The target is a Mut7-C RNAse domain-containing protein from Atribacterota, possibly a single domain of it.

Target sequence: MSNNKFIADCMLGKLARWLRILGFDTQYVRYLADAQLLAQARYQNRILLTKDTLLYKKAKNLGYLVRSVTVEKQINEILHHFQLHPHLSLTRCPHCNIPLEIPSQKAQIPWAPLYVLRSFSDIKVCPRCNQTFWPGTHWKNIIKKLESLDLGFDEK

Starting minibinder sequence: DEAEELIEEYEELLDEYEEENPERRGSFITQIFRHFADAARNGYASADDIRRMIAVIRRFRRRR

Predicted starting complex, target first:
């Protein structure tokens, strides 16, 4: 299976947030009825991630039943099953959930550190909110999410 | 200079982690750890960021 887009049911919010951080287009709406979830999955050609076996059956070929309990194992399960490779470059606006674009004019670039200017191709802009982003902001977000990840270990 | 020492410490911890956990080399966590080493070498991480990732690796090592 090739590059996939996902939509997650209400029980998989942490998984959805991690998949977005890893570069995968993953829609998450906390209070969406099953019929609306199915309609959005079909309309947008998204794989519906769920732990609910009845919803999985209704989704037919668009559904994936998540078996792992912890978020860490769920992420590895999805990456393995769909043969996905994480994109640790910022590719999508964290707020608008739309693809970021390379600036077309220097005027679109606000003040940036000299290092960022030397790597002009690494600067991205959201066409909706006009915010600019560079790799350092992506890594700070990843570190914060790793620090909050439940590691599931026995400290002795 | 402090950053260079921290990067070296981080890379050493990562090598040890991978030797201790060969079954986890394909996991997303290990892939993130590897990519961060490259990002730190390319100047995308502050000394504080590197210190935080060192702490993260140490927590993952204690899962044994």
């Amino acid at each position: 299976m090739s590059n996939n887009k996902f939509i997650a049911d209400c029980m998989l919010g942490k998984l959805a947030r991690w998949l977005r951080i890893l570069g995968f287009d993953t829609q998450y709406v906390r209070y969406l009825a099953d019929a609306q979830l199915l309609a959005q999955a079909r309309y947008q050609n998204r794989i519906l991630l769920t732990k609910d076996t009845l919803l999985y059956k209704k989704a037919k070929n668009l559904g994936y039943l998540v078996r792992s309990v912890t978020v860490e194992k769920q992420i590895n399960e999805i990456l393995h099953h769909f043969q996905l490779h994480p994109h640790l470059s910022l590719t999508r606006c964290p707020h608008c959930n739309i693809p970021l674009e390379i600036p077309s004019q220097k005027a679109q670039i606000p003040w940036a550190p000299l290092y960022v200017l030397r790597s002009f191709s690494d600067i991205k802009v959201c066409p909706r909110c006009n915010q600019t982003f560079w790799p350092g902001t992506h890594w700070k977000n990843i570190i914060k999410k790793l620090e909050s990840l439940d590691l599931g270990f026995d400290e002795k | 200079d402090e950053a260079e020492e921290l990067i070296e410490e981080y890379e050493e911890l990562l090598d040890e982690y991978e030797e201790e956990n060969p079954e986890r080399r394909g996991s997303f966590i290990t892939q993130i750890f590897r990519h961060f080493a490259d990002a730190a070498r390319n100047g995308y991480a502050s000394a504080d960021d590197i210190r935080r990732m060192i702490a993260v690796i140490r927590r993952f090592r204690r899962r044994r």

All structures and binding outcomes here are computed, and only experiments could confirm them.

The first trial makes the binder mutations I29L and R63A. I29, in helix 2, packs against the target's E72, while R63, in helix 3, forms a salt bridge with E72 and touches F153. The variant comes out far behind the starting design in the prediction, with no reliable placement on the target. Losing the salt bridge is a plausible cause, but the pair cannot be separated here.

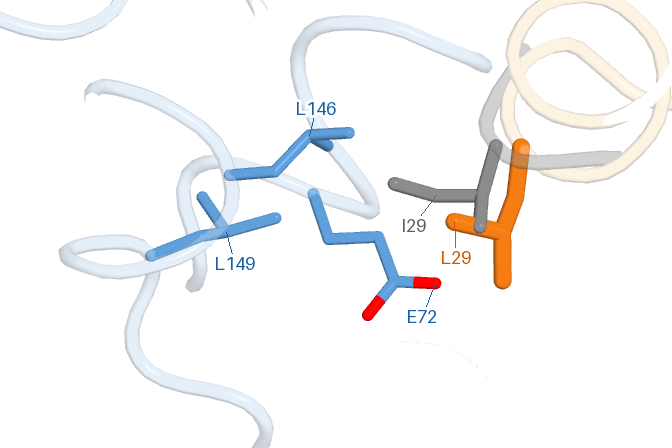
I29L overlaid on the earlier pose near E72, L146 and L149, with the old side chain gray, the new one orange and target residues blue. Throughout, dashed lines are the polar contacts of just the one model drawn; the text goes by what most predictions agree on, which may be fewer bonds.

Trial 2 changes two binder loop residues with R24E and Y44G. R24 forms a salt bridge with the target's E72, and Y44 hydrogen-bonds to D122 and rests on P135. The prediction puts this variant far behind, and its pose is uncertain. Glycine leaves no side chain to cover P135 and may loosen the loop, although the charge reversal could also contribute.

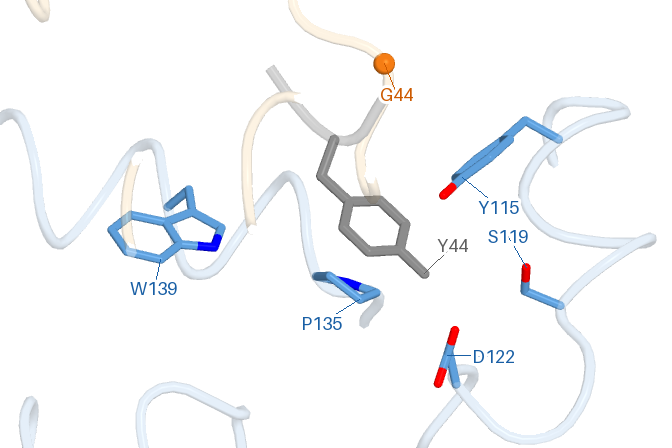
Y44G overlaid on the earlier pose near the target's D122 and P135.

Trial 3 makes R59S in helix 3, where the arginine lies against the target's L151. The design falls far behind in the prediction and finds no dependable pose. Serine is probably too short to replace the hydrocarbon stem that arginine offers to a leucine.

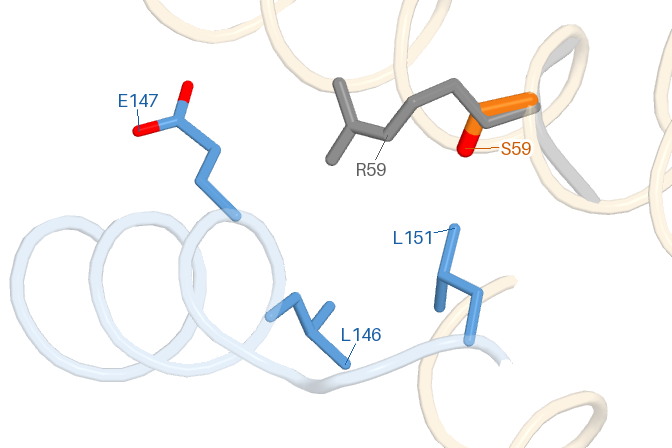
R59S overlaid on the earlier pose near the target's L146, E147 and L151.

Trial 4 combines I29Y and D49E. I29 touches the target's E72, while D49, in helix 3, pairs with K140 and packs against I143. In the prediction the pair lands far behind, without a convincing complex. Tyrosine may crowd the interface, or the longer glutamate may misplace an otherwise unchanged charge.

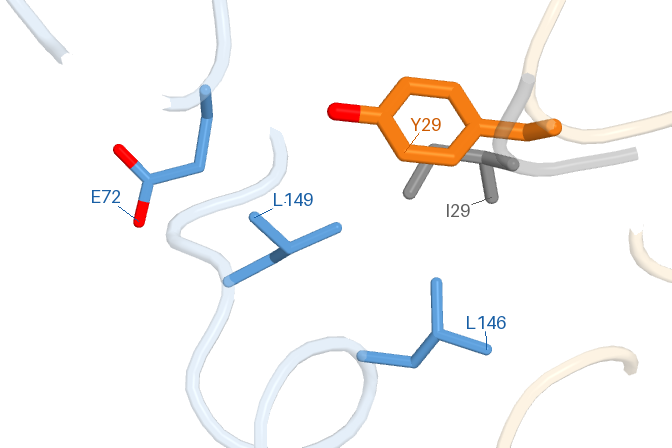
I29Y beside the target's E72, L146 and L149.

Trial 5 brings together G43I, at a loop glycine with no lasting target contact, and R59Y, at the arginine against the target's L151. This variant also trails far behind in the prediction, its placement unresolved. A rigid ring may be a poor substitute for flexible arginine, and branched isoleucine may strain a turn that suits glycine.

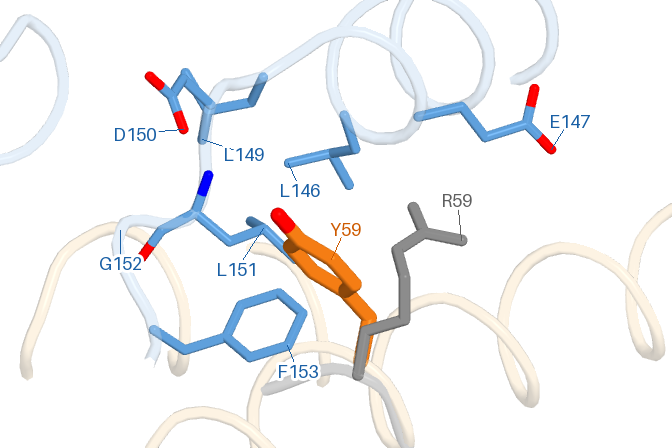
R59Y overlaid on the earlier pose near the target's L146, E147, L149 and L151.

In trial 6, A39G removes the methyl group that helix 2 presents to the target's W139. The predicted result is far behind the running best, still the starting design, and no clear pose emerges. Glycine both gives up the contact and tends to destabilize helices, and either effect could explain the loss.

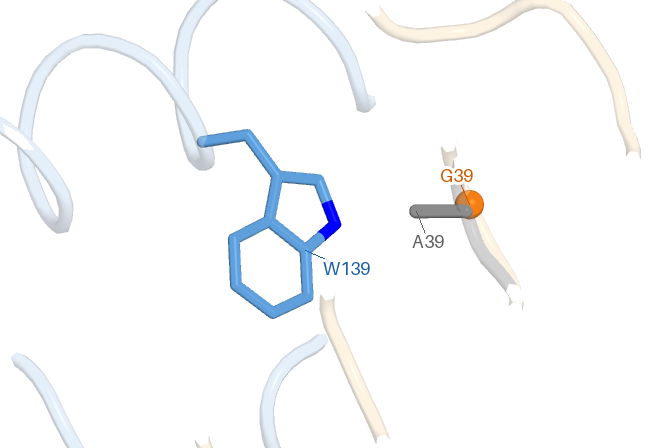
A39G overlaid on the earlier pose beside the target's W139.

Trial 7 pairs G43S with R59K, again changing the noncontacting glycine and the arginine on the target's L151. It comes out behind in the prediction. S43 makes no lasting contact, and K59 only grazes the target's E147 and L149, no longer packing on L151. Positive charge alone may be insufficient at position 59, though the serine could share responsibility.

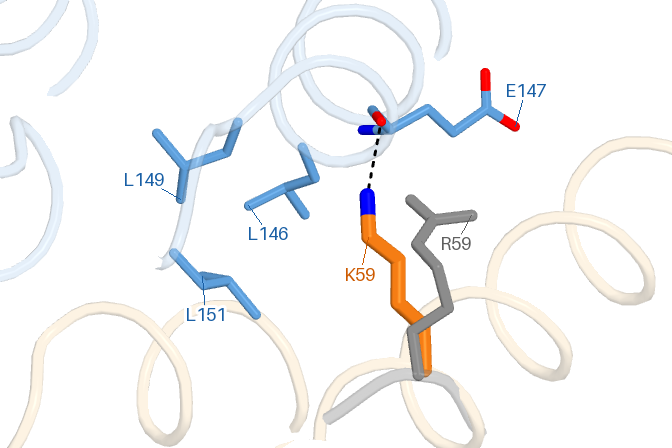
R59K among the target's L146, E147, L149 and L151.

Trial 8 tries A39L at the alanine facing the target's W139. The prediction places it behind the running best. L39 still packs on W139, and the binder's V56 gains a contact with the target's L146, so the contacts do not explain the decline. With glycine also disfavored, the site seems to suit a side chain of alanine's size.

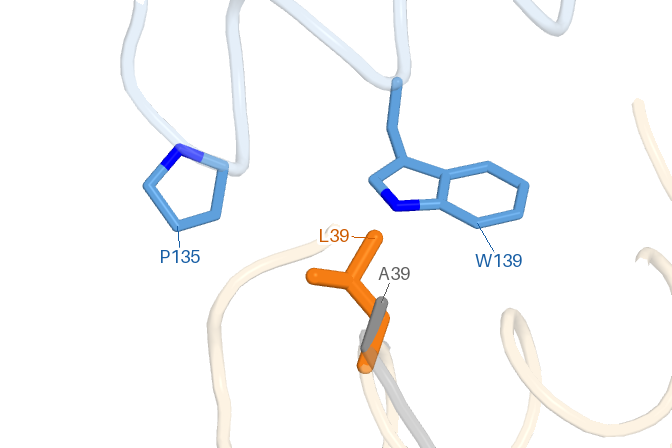
A39L beside the target's P135 and W139.

Trial 9 makes F28M and R62Y. F28, in helix 2, nestles among the target's W18, L22, E72, I75, N76 and L79, and its backbone hydrogen-bonds to N76. R62, in helix 3, has no persistent contact. The variant finishes far behind in the prediction, with no trustworthy pose. Methionine may fill this largely hydrophobic pocket less well than a flat ring, but R62Y is not tested separately.

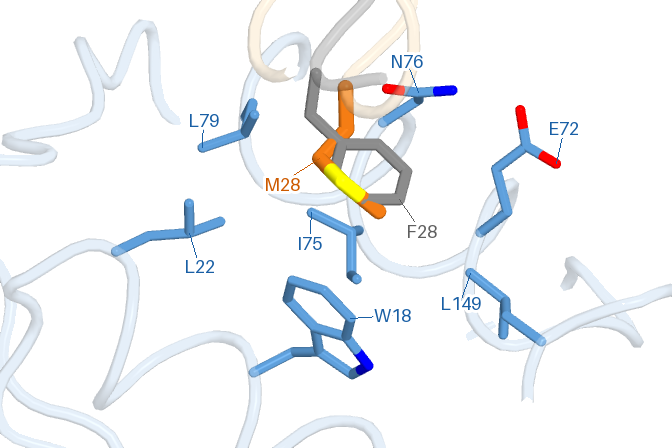
F28M among the target's W18, L22, E72, I75, N76 and L79.

Trial 10 combines F28A, in the same pocket, with F36Y, whose original ring in helix 2 packs on the target's W139 and I143. Together they come out far behind in the prediction, and the binder has no settled position. Alanine would leave much of the pocket empty, while tyrosine brings a polar group to a nonpolar contact.

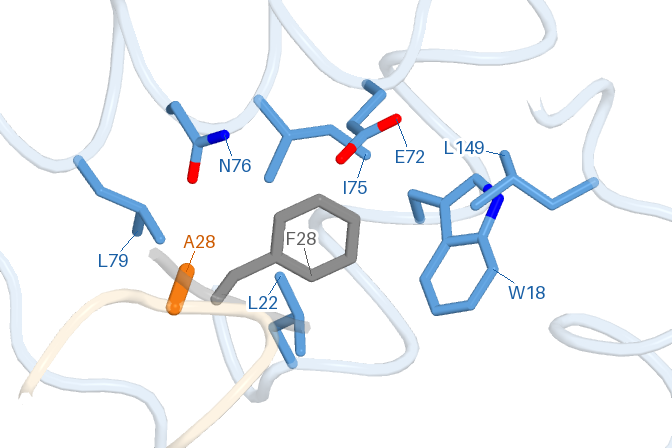
F28A overlaid on the earlier pose near the target's W18, L22, I75 and L79.

Trial 11 makes F36Y alone, changing only the ring against the target's W139 and I143. The prediction again leaves the design far behind and without a reliable pose. The added hydroxyl may lack room or a hydrogen-bonding partner. Since it suffices for a large loss, the preceding trial says little about F28A.

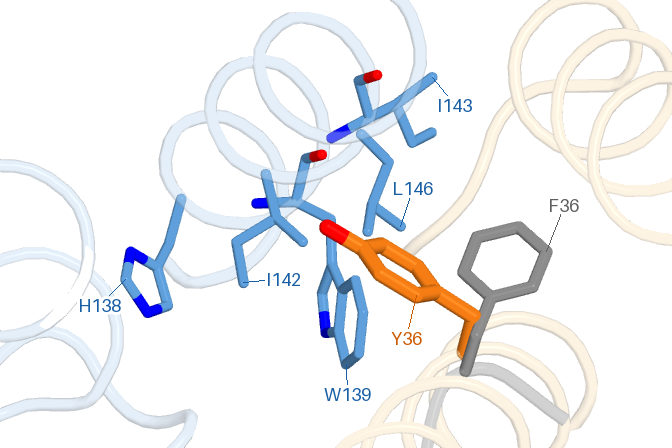
F36Y overlaid on the earlier pose near the target's W139, I142 and I143.

In trial 12, D49S replaces the aspartate that pairs with the target's K140 and touches I143. The design drops far behind in the prediction, its binding mode uncertain. Neutral serine cannot keep the salt bridge. Taken with the earlier glutamate variant, this suggests that charge matters and that reach may matter too.

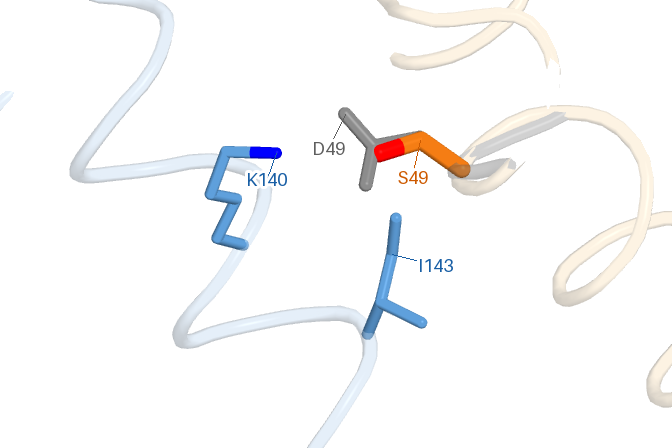
D49S overlaid on the earlier pose near the target's K140 and I143.

Trial 13 joins I32P with R52K. I32, in helix 2, packs among the target's L88, W139, I142 and L146. R52, in helix 3, lies on I143 and forms a salt bridge with E147. Far behind is where the prediction leaves this pair, with no credible pose. Proline probably disrupts the helix at a central hydrophobic contact, but the lysine's share is unknown.

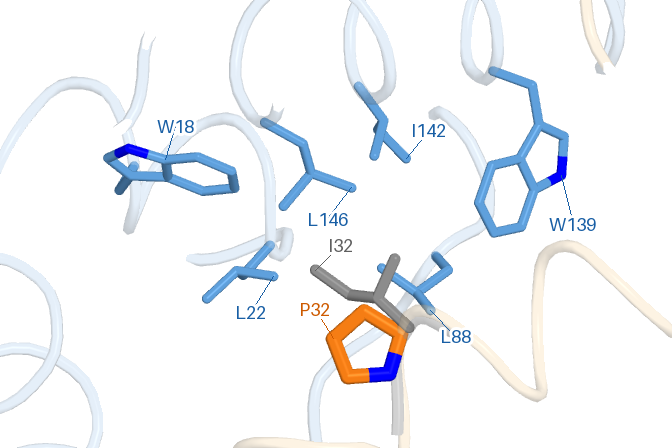
I32P overlaid on the earlier pose near the target's L88, W139, I142 and L146.

Trial 14 makes Q31V in helix 2, where the glutamine rests on the target's P86. The variant comes out ahead in the prediction and becomes the running best. V31 keeps the contact, and its compact, nonpolar side chain plausibly suits the proline ring better than a polar amide does. Shifts elsewhere may contribute: the binder's V56 now packs on L146 and R59 hydrogen-bonds to the backbone of L149, while I29 no longer packs on E72, nor R63 on F153.

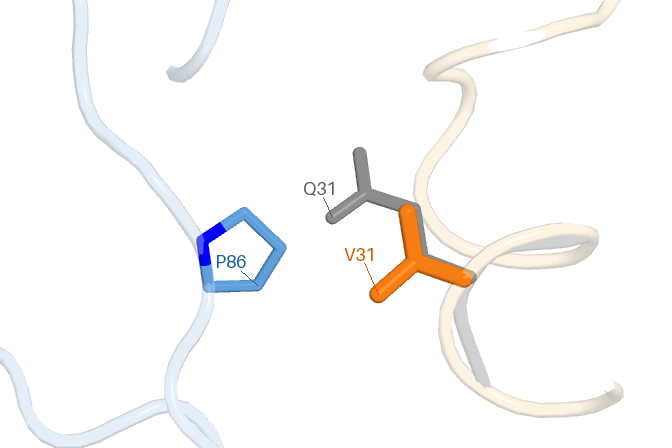
Q31V beside the target's P86.

Trial 15 adds the loop mutations S27W and Y44M to the Q31V design. S27 only brushes the target's N76, and Y44 contacts D122 and P135. The prediction sets the variant far behind the running best. The binder adopts a different pose, with W27 on the target's N130 and M44 on Y115. Bulky tryptophan may not fit the original arrangement, though either mutation could drive the move.

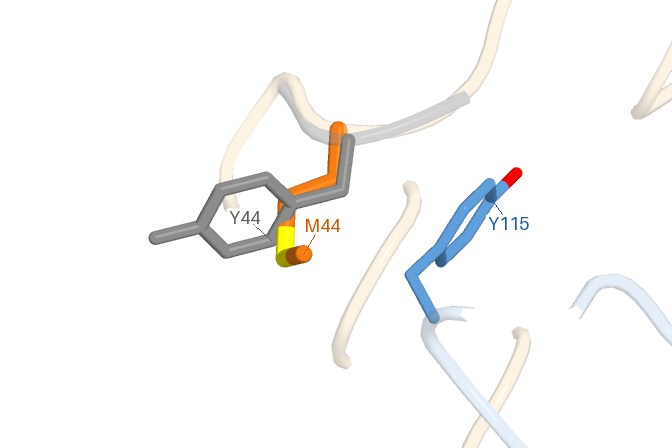
Y44M near the target's Y115, with the old binder overlaid on the new pose.

Trial 16 applies R24E and Y44Q to the Q31V design. Here R24 scarcely reaches the target's E72, while Y44 still hydrogen-bonds to D122 and packs on P135. This pair moves ahead in the prediction, and both mutations join the running best. E24 has no lasting contact, and Q44 keeps the packing on P135 without the bond to D122. The contacts offer no clear reason for the gain, and neither mutation can claim it alone. The contrast with trial 2 suggests that glycine was the problem there, although that design also lacked V31.

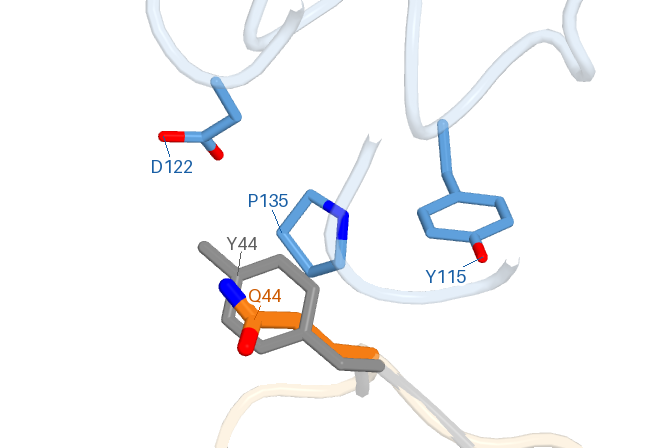
Y44Q near the target's Y115, D122 and P135.

Trial 17 makes E23Q at a binder loop position with no persistent target contact. The variant comes out far behind in the prediction, and its pose becomes unreliable. Interface contacts do not explain this, though the lost charge might affect the binder's own loop.

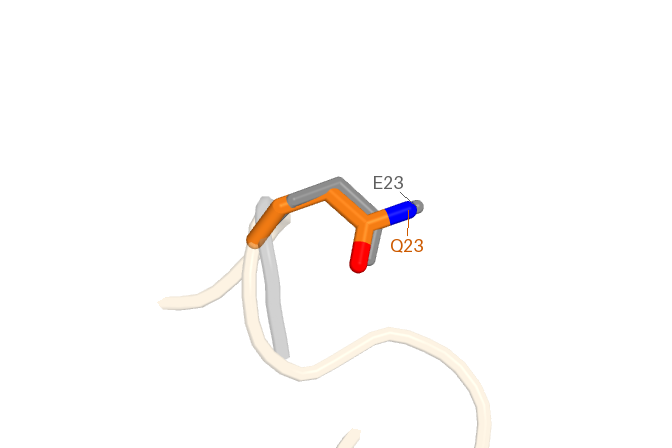
E23Q overlaid on the earlier pose, with no target residue close enough to draw.

In trial 18, V56I enlarges the helix 3 valine that packs on the target's L146. The prediction has it about level with the running best, so valine stays. I56 reaches I143 and E147 as well as L146. The site appears to accommodate the extra carbon without benefiting from it.

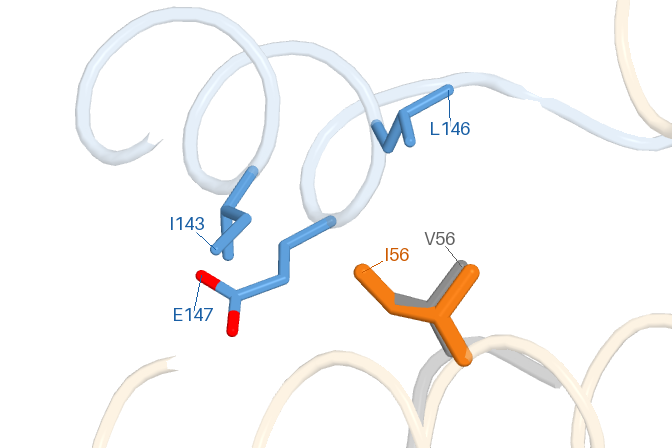
V56I among the target's I143, L146 and E147.

Trial 19 makes I29L alone, in a running best where I29 now packs on the target's L146. The two designs come out roughly even in the prediction, and isoleucine is retained. L29 touches E72 instead, so either isomer seems to fit. This points toward R63A as the cause of the loss in the first trial, with the caveat that the surrounding design has changed.

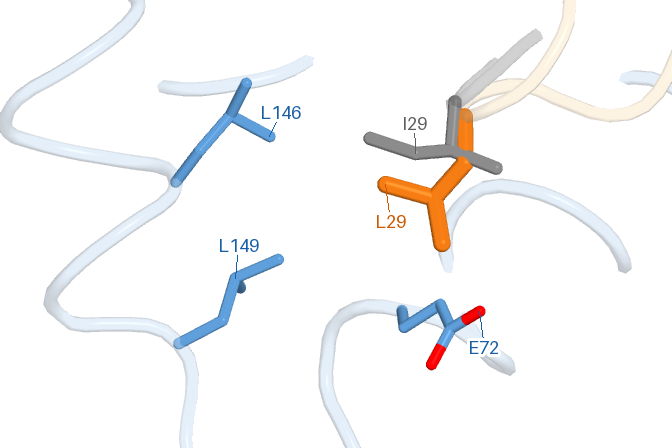
I29L near the target's E72, L146 and L149.

The overall best is the design from trial 16, carrying R24E, Q31V and Y44Q. It comes out far ahead of the start in the prediction, with a confidently modelled interface.

Final sequence: DEAEELIEEYEELLDEYEEENPEERGSFITVIFRHFADAARNGQASADDIRRMIAVIRRFRRRR

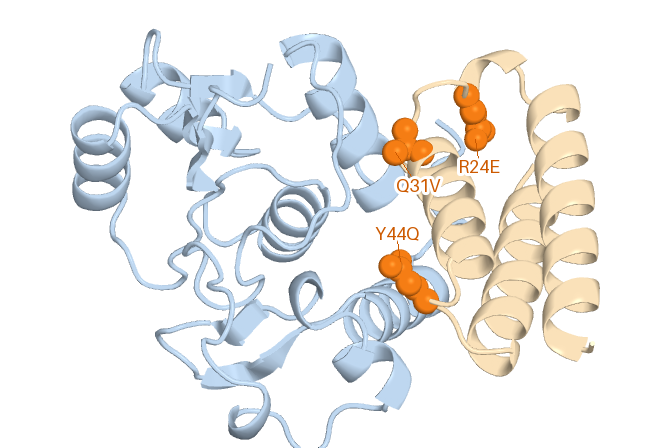
The whole final complex, with the target pale blue, the binder pale orange and the side chains that differ from the start as orange spheres.

For this target, the predictions favor a closely fitted hydrophobic face on binder helix 2. F28 sits against the target's W18 and I75, I32 lies among W18, L88, W139 and L146, and H35, F36 and A39 gather around W139. Position 36 prefers phenylalanine to tyrosine, position 39 needs a small side chain but more than glycine, and a compact nonpolar residue suits position 31 against the target's P86. Binder positions 29 and 56 accept similar aliphatic substitutes, and glutamine at 44 can cover the target's P135 without bonding to D122.

Helix 3 adds M53 against the target's I143 and L146, F60 against L151, and salt bridges from D49 to K140, R52 to E147 and R63 to E72. The predictions favor keeping aspartate at 49 and arginine at 59, which packs on L151 and hydrogen-bonds to the target backbone at L146, E147 and L149. They disfavor shortening these side chains or neutralizing the binder's E23. On weaker evidence from paired mutations, they also caution against replacing F28 or R63, putting proline at 32, or putting glycine at 44.